# An antibody Fv against an OmpR/PhoB-type domain

The most distinctive residue of this site is an aspartate, carrying its negative charge on a helix between a largely hydrophobic patch and a proline-containing loop. It belongs to the target, an OmpR/PhoB-type domain-containing protein from Paraburkholderia acidicola. Every structure and binding outcome described here was computed from modelled interfaces, and none was measured.

Target sequence: MRLVHDEAGSGSQHEQHVVSTRRAFGEIEFDPTNRSVLRNGVAVRLTRRQFNLAFLLFLHLGGPVSRTMIRDVVWPETFNTQSRTVDTHVCLVRAKLDLYPDSGFRLMSLYGYGYRLERVDEDHA

Starting antibody Fv: VH: EVQLVESGGGLVQPGGSLRLSCAASGFTISEHEIHWVRQAPGKGLEWVGLIEPSESRTIYDPKFQDRATISADNSKNTAYLQMNSLRAEDTAVYYCARGFSRTIVYWGQGTLVTVSS VL: DIQMTQSPSSLSASVGDRVTITCRASRDIRFYLNWYQQKPGKAPKVLIYYPFFSLEGVPSRFSGSGSGTDYTLTISSLQPEDFATYYCLQSLSKPPTFGQGTKVEIK

Co-folded model of the target and the binder:
């Protein structure tokens, strides 16, 4: 779910300070403004590249993300980012955010294309 | 460091032609889209066209298609914009810029072309 | 071609104000939207791309949001150096098209 929490609909004085860019995906919450991510309320330390990759994957939850899209978003300055570099960052993101079926997510390789992050129900795990 | 430097601007007569250069450094132009964008004084940004040098493929905004030609010389790491049949409304700062897939990230400083009536 | 309509065309604001600029596309552009800042006499700079991401060095007061046809650039606390003209650009289809720009002026 994509959400921007504008000042509309809030009853807090703090509305004038912040248009919320925070996005929650179950137990995982991203703050792209501060480049921080929480898992079950606990901060997970990611590099800038790891954060951008993780957030991109969650923005497309349930859908595919091509290697080209990953390169364009995560390395916009670098024209020849190697496939191994992409794969290494995916592995680190999977491990650091615990993106495994037992934790409700599956981060799949799509052979010849890229990756897909899926929410996993316990009935499907 | 990625840089793009436009040159070849100046005063041109109506009906004349311009040929602008976009010299790139810090990257190889044949591996990127090179865009041309212009801006008339006090006006907004207007996309002119692009070249994908690896495939020698060009795309233009239709309003320039008949009189604009974008090219590249990979051995000089330089892209070019040629425009013919210039009019006063072609007076603008012309920028070249490097795209990466669907994002235009790095811009040159621009070169001013003035078409005097 | 995909038409991009920016609003407002101009605005006046004070240092510290929260500023919101919107772009509406004539059809779904699937997050292929970029925001640029341009100061007088200077080339545009990319601020926000794929409307959530920024390069190193872009101040955190700049943030992007939106989906589909509607996208927003927010400056949470306007600084003196932010008085500039802002442009959106759709990059889903060629020709890519700019919005007409939003001039942010000091009140």
């Amino acid at each position: 779910m994509r959400l921007v929490h504008d000042e509309a609909g809030s009853g807090s004085q703090h509305e004038q300070h912040v248009v919320s860019t925070r996005r929650a995906f179950g137990e995982i919450e991203f703050d792209p403004t501060n480049r921080s991510v929480l898992r079950n309320g606990v901060a997970v330390r990611l590099t800038r590249r790891q954060f951008n990759l993780a957030f991109l994957l969650f923005l497309h939850l349930g859908g595919p993300v091509s290697r080209t899209m990953i390169r364009d978003v995560v390395w916009p300055e670098t024209f020849n980012t190697q496939s191994r570099t992409v794969d290494t960052h995916v592995c680190l993101v999977r491990a650091k955010l615990d993106l495994y079926p037992d934790s409700g997510f599956r981060l799949m390789s799509l052979y010849g294309y890229g990756y897909r992050l899926e929410r996993v129900d316990e009935d499907h795990a | 460091e990625v840089q793009l430097v436009e040159s070849g601007g100046g005063l041109v007569q109506p009906g004349g032609s311009l040929r602008l250069s976009c010299a790139a450094s810090g990257f190889t132009i044949s591996e990127h889209e090179i865009h041309w964008v212009r801006q008339a004084p006090g006006k907004g940004l207007e996309w002119v066209g692009l070249i994908e040098p690896s495939e020698s493929r060009t795309i233009y905004d239709p309003k320039f298609q008949d009189r604009a030609t974008i090219s590249a010389d990979n051995s000089k790491n330089t892209a070019y914009l040629q425009m013919n049949s210039l009019r006063a409304e072609d007076t603008a700062v012309y920028y070249c810029a490097r795209g990466f897939s669907r994002t235009i990230v790095y811009w040159g400083q621009g070169t001013l072309v003035t078409v005097s009536s | 071609d995909i038409q991009m309509t920016q609003s407002p065309s101009s605005l006046s604001a004070s240092v510290g104000d929260r500023v919101t600029i919107t772009c509406r596309a004539s059809r779904d552009i699937r997050f292929y939207l970029n925001w640029y800042q341009q100061k007088p006499g200077k080339a545009p700079k990319v601020l926000i791309y794929y409307p959530f991401f920024s390069l190193e060095g872009v101040p955190s007061r700049f943030s992007g949001s939106g989906s589909g046809t509607d996208y927003t650039l927010t400056i949470s606390s306007l600084q003196p150096e932010d008085f500039a003209t802002y442009y959106c650009l759709q990059s889903l289809s060629k020709p890519p098209t700019f919005g007409q720009g939003t001039k942010v002026e000091i009140k």

Binder residues carry H: or L: for the heavy or light chain, numbered sequentially along each, and target residues have no prefix. Each mutant was made from the best design so far, called the reference, and compared with it.

In the starting model, H:Ser101 of CDR-H3 hydrogen-bonded to that aspartate, Asp72. CDR-L2 covered the patch around Phe55, Leu56, Leu59 and Val73, while both chains met the loop bearing Pro76, Glu77 and Phe79.

## CDR-L2 and the helical patch

A first look at H:His32 to Ile, L:Tyr32 to Val and L:Phe52 to Glu suggested a large loss of predicted binding. The histidine had rested against Phe79, the tyrosine against Met69, and the phenylalanine against Arg23, Phe55 and Leu59. The mutant could not be placed reliably, so its contacts were unknown. A carboxylate facing Phe55 and Leu59 was plausibly costly, even with Arg23 nearby.

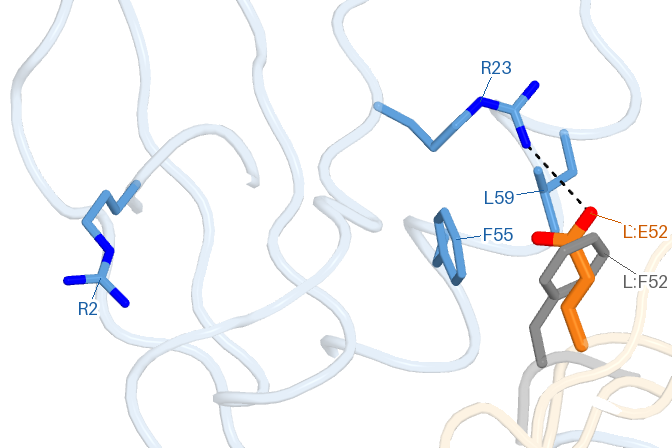
L:Phe52 to Glu near Arg23, Phe55 and Leu59, with the old side chain gray, the new one orange and target residues blue. The close-ups each come from a single predicted structure, whose polar contacts are dashed; the text counts only contacts that most of the models share.

Changing H:Arg98 to Phe, L:Phe31 to Gln, L:Tyr49 to His and L:Phe53 to Leu also hurt predicted binding badly. L:Phe31 had made no lasting contact, but H:Arg98 and the framework residue L:Tyr49 had hydrogen-bonded to the backbone of Glu77 and Val73, respectively. L:Phe53 had nestled among Asn52, Phe55, Leu56, Leu59 and Val73. Again no trustworthy pose emerged, perhaps because polar anchors and hydrophobic packing were disturbed together.

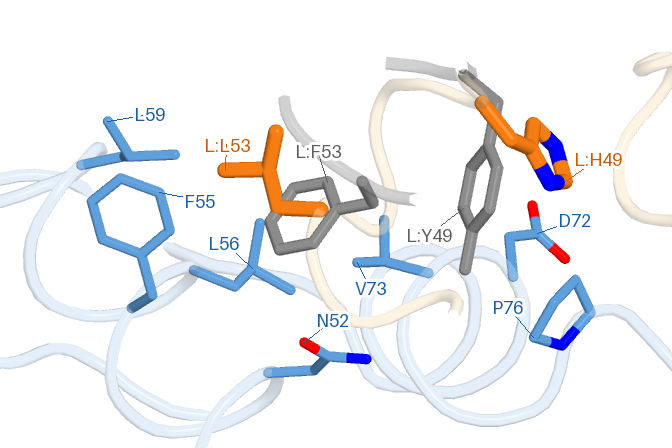
L:Phe53 to Leu and L:Tyr49 to His, laid onto the earlier pose near Phe55, Leu56, Val73 and Pro76.

With L:Phe52 to Tyr and L:Phe53 to Tyr, the binder was predicted to rank below the reference. L:Tyr52 stayed against Phe55 and Leu59, reached Pro32 and hydrogen-bonded to Arg23. L:Tyr53 bonded to the backbone of Asn52 and Leu56 but gave up its packing with Leu56 and Leu59. Burying a hydroxyl means stripping away its water, and the new bonds apparently did not repay that cost and the lost packing.

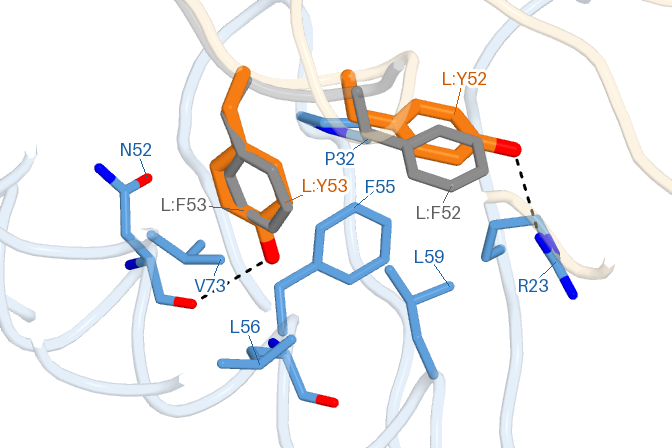
L:Phe52 to Tyr and L:Phe53 to Tyr beside Arg23, Asn52, Phe55, Leu56 and Leu59.

## Around Asp72, Pro76 and Phe79

Given H:Glu31 to Asp, H:His32 to Gly, H:Phe100 to Leu and L:Phe31 to Leu, the complex was expected to form more readily. In CDR-H1, H:Asp31 now only grazed Phe79 and H:Gly32 let go of it, while L:Leu31 brushed Leu59. H:Leu100 kept the phenylalanine's contact with Asp72 and added Pro76, whose nonpolar ring suits a branched aliphatic neighbour. That may have explained the gain, though no substitution was isolated. All four were carried into the new reference.

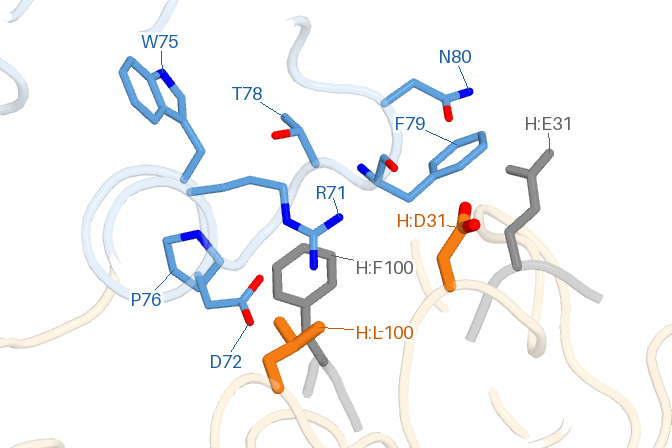
H:Phe100 to Leu and H:Glu31 to Asp near Asp72, Pro76 and Phe79.

An assessment of H:Thr28 to Ser, H:Leu100 to Phe and L:Phe52 to Tyr pointed to weaker predicted binding. H:Ser28 lost a glancing contact with Phe79, and the restored H:Phe100 left Pro76 and only skimmed Asp72 and Phe79. L:Tyr52 again bonded to Arg23, this time losing Pro32. Light-chain tyrosines gained some packing elsewhere, but H:Ser101 sat less snugly on Asp72. The result fitted a preference for leucine at H:100, phenylalanine at L:52, or both.

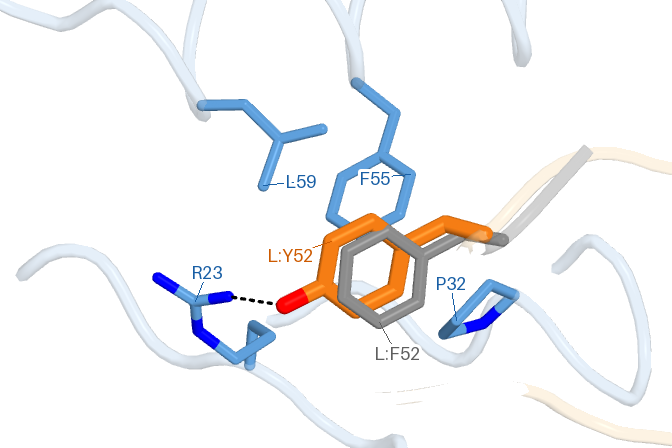
L:Phe52 to Tyr among Arg23, Pro32, Phe55 and Leu59.

The combination of H:Leu100 to Arg, H:Ser101 to Pro, H:Tyr106 to Arg and L:Tyr49 to Gln hurt predicted binding. H:Arg100 made a salt bridge with Asp72 and bonded to the backbone of Trp75, Pro76 and Thr78. However, proline has neither a hydroxyl nor a backbone NH, and the serine's bonds to Asp72 vanished. H:Arg106 abandoned Pro76 and Glu77, and L:Gln49 traded Val73 for the Asp72 backbone. The pose shifted, pulling L:Tyr50 from Leu56 and His60, and these losses seemingly outweighed the arginine's gains.

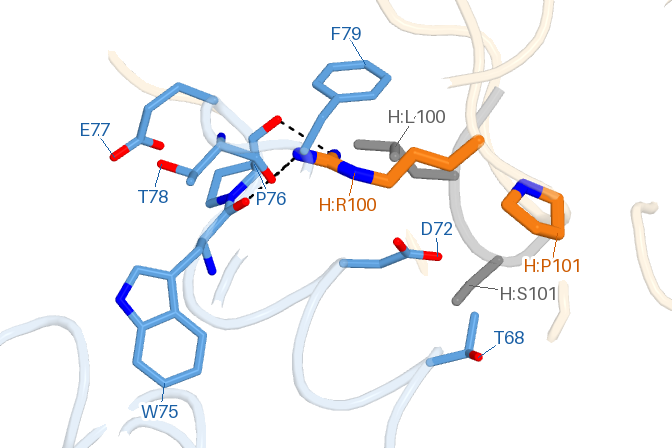
H:Leu100 to Arg and H:Ser101 to Pro beside Asp72, Trp75, Pro76 and Thr78.

With H:Thr28 to Leu and L:Phe53 to Leu, the binder fell far below the reference in predicted binding. H:Leu28 made firmer contact with Phe79 than the threonine had. L:Leu53, though, retained only Asn52, losing Phe55, Leu56, Leu59 and Val73. The Fv moved, and L:Ser54 lost its backbone bond to Arg48. I inferred that hydrophobicity alone was insufficient at L:53, where the broad, flat ring seemed to matter.

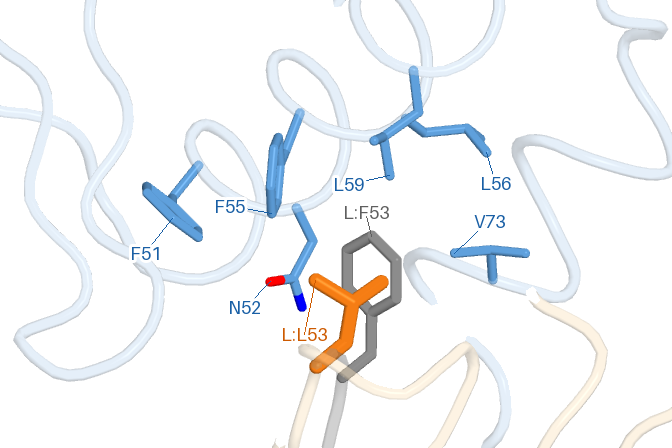
L:Phe53 to Leu facing Asn52, Phe55, Leu56, Leu59 and Val73.

After H:Val105 to Leu and L:Tyr32 to Asn, the model had the complex forming more readily. The valine in CDR-H3 had not consistently reached the target, whereas the longer leucine lay against Pro76. Neither side chain at L:32 held a contact in this comparison, and L:Tyr50 lost some packing with His60. Extra nonpolar cover on the proline was the likeliest explanation, and both substitutions joined the reference.

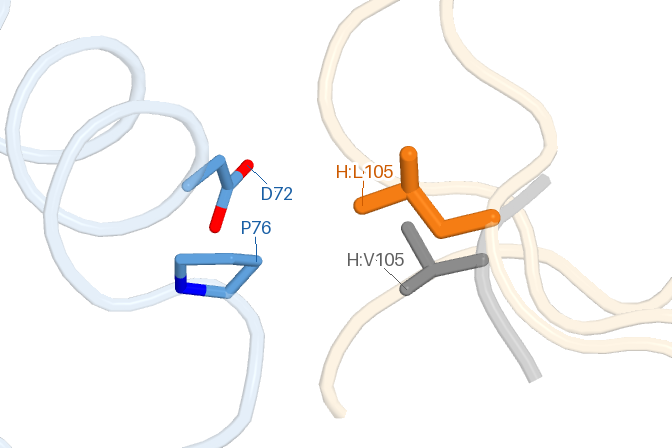
H:Val105 to Leu near Asp72 and Pro76.

## CDR-L2 and the surrounding loops

A look at L:Tyr50 to Glu with L:Phe52 to Glu indicated a severe drop in predicted binding. The tyrosine had leaned on Met69, and the phenylalanine on Arg23, Pro32, Phe55 and Leu59. No dependable pose was found. Replacing both rings with carboxylates presumably removed packing while presenting charge to a surface poorly equipped to solvate it.

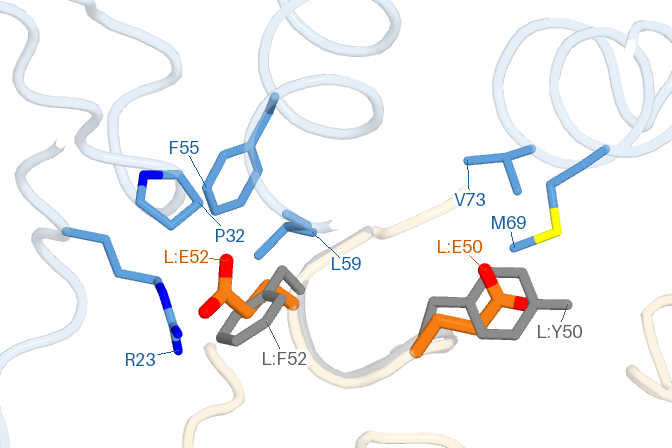
L:Tyr50 to Glu and L:Phe52 to Glu, laid onto the earlier pose near Arg23, Phe55, Leu59 and Met69.

Substituting H:Phe27 to Leu, H:Leu100 to Ile, L:Tyr50 to Thr and L:Phe53 to Tyr greatly harmed predicted binding. H:Leu27 lost a faint contact with Phe79, H:Ile100 scarcely reached Asp72 and Pro76, and L:Thr50 fell short of Met69. L:Tyr53 once more lost Leu56 and Leu59. In the shifted pose, H:Ser101 also lost its backbone bond to Asp72, so the damage was probably spread across both chains.

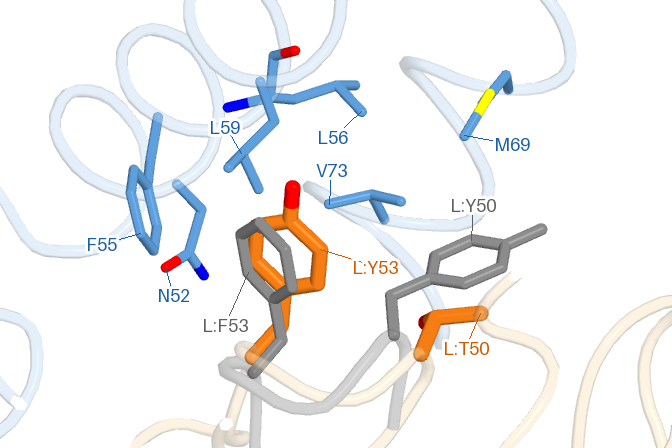
L:Phe53 to Tyr and L:Tyr50 to Thr near Phe55, Leu56, Leu59, Met69 and Val73.

With H:Glu52 to Tyr, H:Thr103 to Asn and L:Ser91 to Thr, the binder was predicted to rank above the reference. These positions, in CDR-H2, CDR-H3 and CDR-L3, had no persistent target contact before or after. Elsewhere, L:Glu56 gained a backbone hydrogen bond to Glu77, although this brought like charges close together. The contacts did not really explain the improvement. All three substitutions were carried forward.

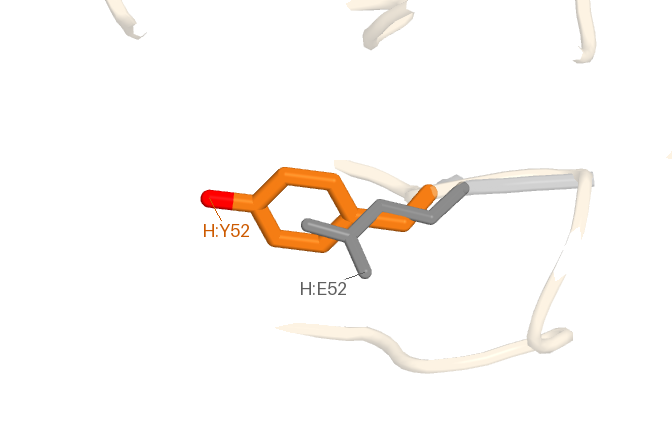
H:Glu52 to Tyr, with no target residue close enough to be drawn.

## The edges of the Pro76 loop and the Asp72 helix

With H:Arg98 to Tyr, H:Ser101 to Ala, H:Tyr106 to Lys and L:Glu56 to Ile, the complex was expected to form far less readily. H:Tyr98 exchanged a bond to the Pro76 backbone for contact with Phe79. H:Ala101 still touched Asp72 but no longer bonded to it, and H:Leu100 slipped off that residue. H:Lys106 lost light contacts with Pro76 and Glu77, and L:Ile56 left Glu77 for Arg48. Relieving the like-charge pairing apparently could not offset the missing hydrogen bonds.

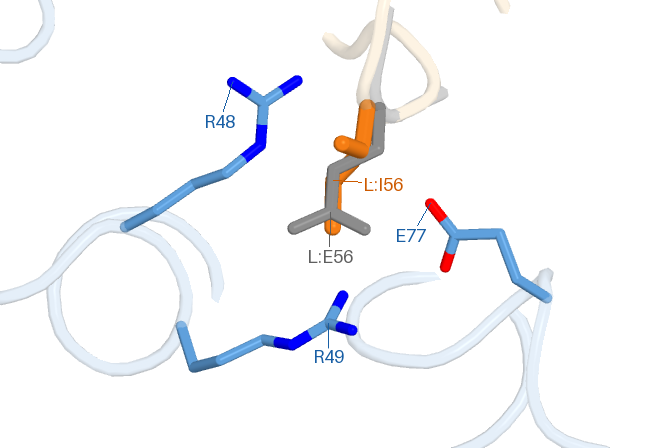
L:Glu56 to Ile near Arg48, Arg49 and Glu77.

Evaluation of H:Arg98 to Asp, H:Tyr106 to Asn, L:Tyr49 to Phe and L:Tyr50 to Gln suggested much weaker predicted binding. In the reference, H:Arg98 and L:Tyr49 had bonded to the backbone of Pro76 and Val73, and H:Tyr106 had grazed Pro76 and Glu77. L:Tyr50 had lain against Leu56 and Met69 while bonding to His60. The mutant's position was too uncertain to interpret, but aspartate and phenylalanine lack the side-chain donors that probably made those backbone bonds.

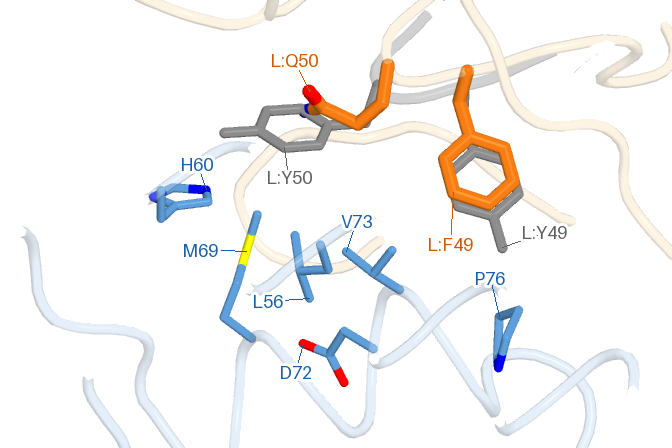
L:Tyr50 to Gln and L:Tyr49 to Phe, laid onto the earlier pose near Leu56, His60, Met69 and Val73.

The change of H:Gly26 to Pro and L:Leu55 to His hurt predicted binding. H:Pro26 settled against Phe79, which the glycine had only brushed, and H:Val2 and H:Tyr106 gained contacts with the same loop. L:His55 made a backbone bond to Arg48 but surrendered the leucine's packing with Pro76 and Glu77, while L:Glu56 lost its bond to Glu77. Nonpolar cover on Pro76 from this side seemed worth more than extra contact with Phe79.

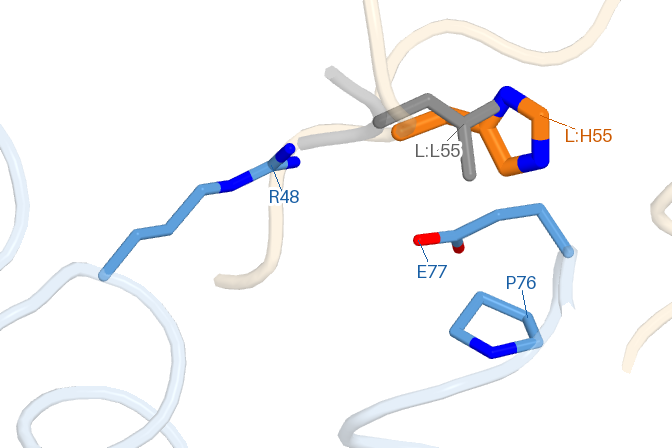
L:Leu55 to His beside Arg48, Pro76 and Glu77.

With H:Ser101 to Ala and L:Tyr50 to Ser, the binder was predicted to rank far below the reference. The alanine remained against Asp72 without the serine's side-chain and backbone hydrogen bonds. L:Ser50 lost Leu56, Met69 and His60, presumably because its hydroxyl lacked the reach that the ring had supplied. Either loss could have been responsible.

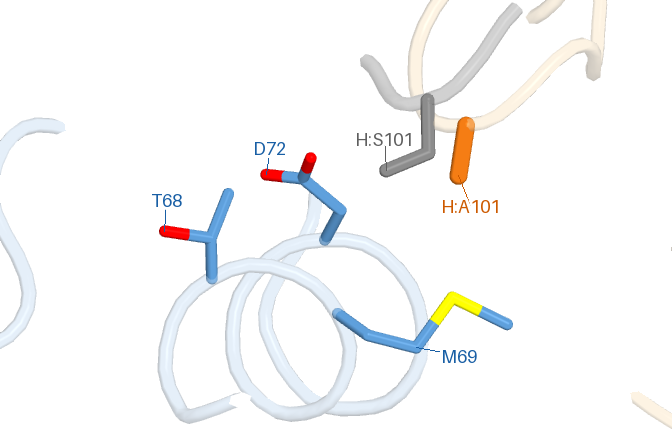
H:Ser101 to Ala near Thr68, Met69 and Asp72.

## What this target wants from a binder

The best design was the reference established by H:Glu52 to Tyr, H:Thr103 to Asn and L:Ser91 to Thr. It also carried the earlier H:Asp31, H:Gly32, H:Leu100, H:Leu105, L:Leu31 and L:Asn32. Its predicted binding was far better than that of the start, and its interface was modelled with confidence.

Final antibody Fv: VH: EVQLVESGGGLVQPGGSLRLSCAASGFTISDGEIHWVRQAPGKGLEWVGLIYPSESRTIYDPKFQDRATISADNSKNTAYLQMNSLRAEDTAVYYCARGLSRNILYWGQGTLVTVSS VL: DIQMTQSPSSLSASVGDRVTITCRASRDIRLNLNWYQQKPGKAPKVLIYYPFFSLEGVPSRFSGSGSGTDYTLTISSLQPEDFATYYCLQTLSKPPTFGQGTKVEIK

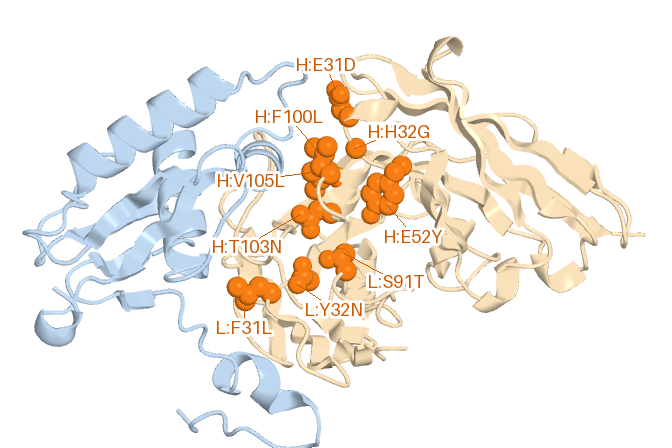
The whole final complex, with the target pale blue, the binder pale orange and side chains that differ from the start as orange spheres.

Every mutant combined substitutions, so preferences at single positions remained inferences. On the helical patch, the predictions favored aromatic rings: phenylalanines at L:52 and L:53 against Phe55 and Leu59, and tyrosine at L:50 to cover Leu56 and Met69 while bonding to His60. Around Pro76 they favored leucines at H:100, H:105 and L:55. They also favored well-placed hydrogen-bond donors, with serine at H:101 for Asp72, arginine at H:98 for the loop backbone and tyrosine at L:49 for the Val73 backbone.

The predictions argued against putting carboxylates on the patch, shrinking its aromatic partners, adding hydroxyls at L:52 or L:53, or removing those donors. Neither extra contact with Phe79 nor a salt bridge to Asp72 made up for disturbing that core.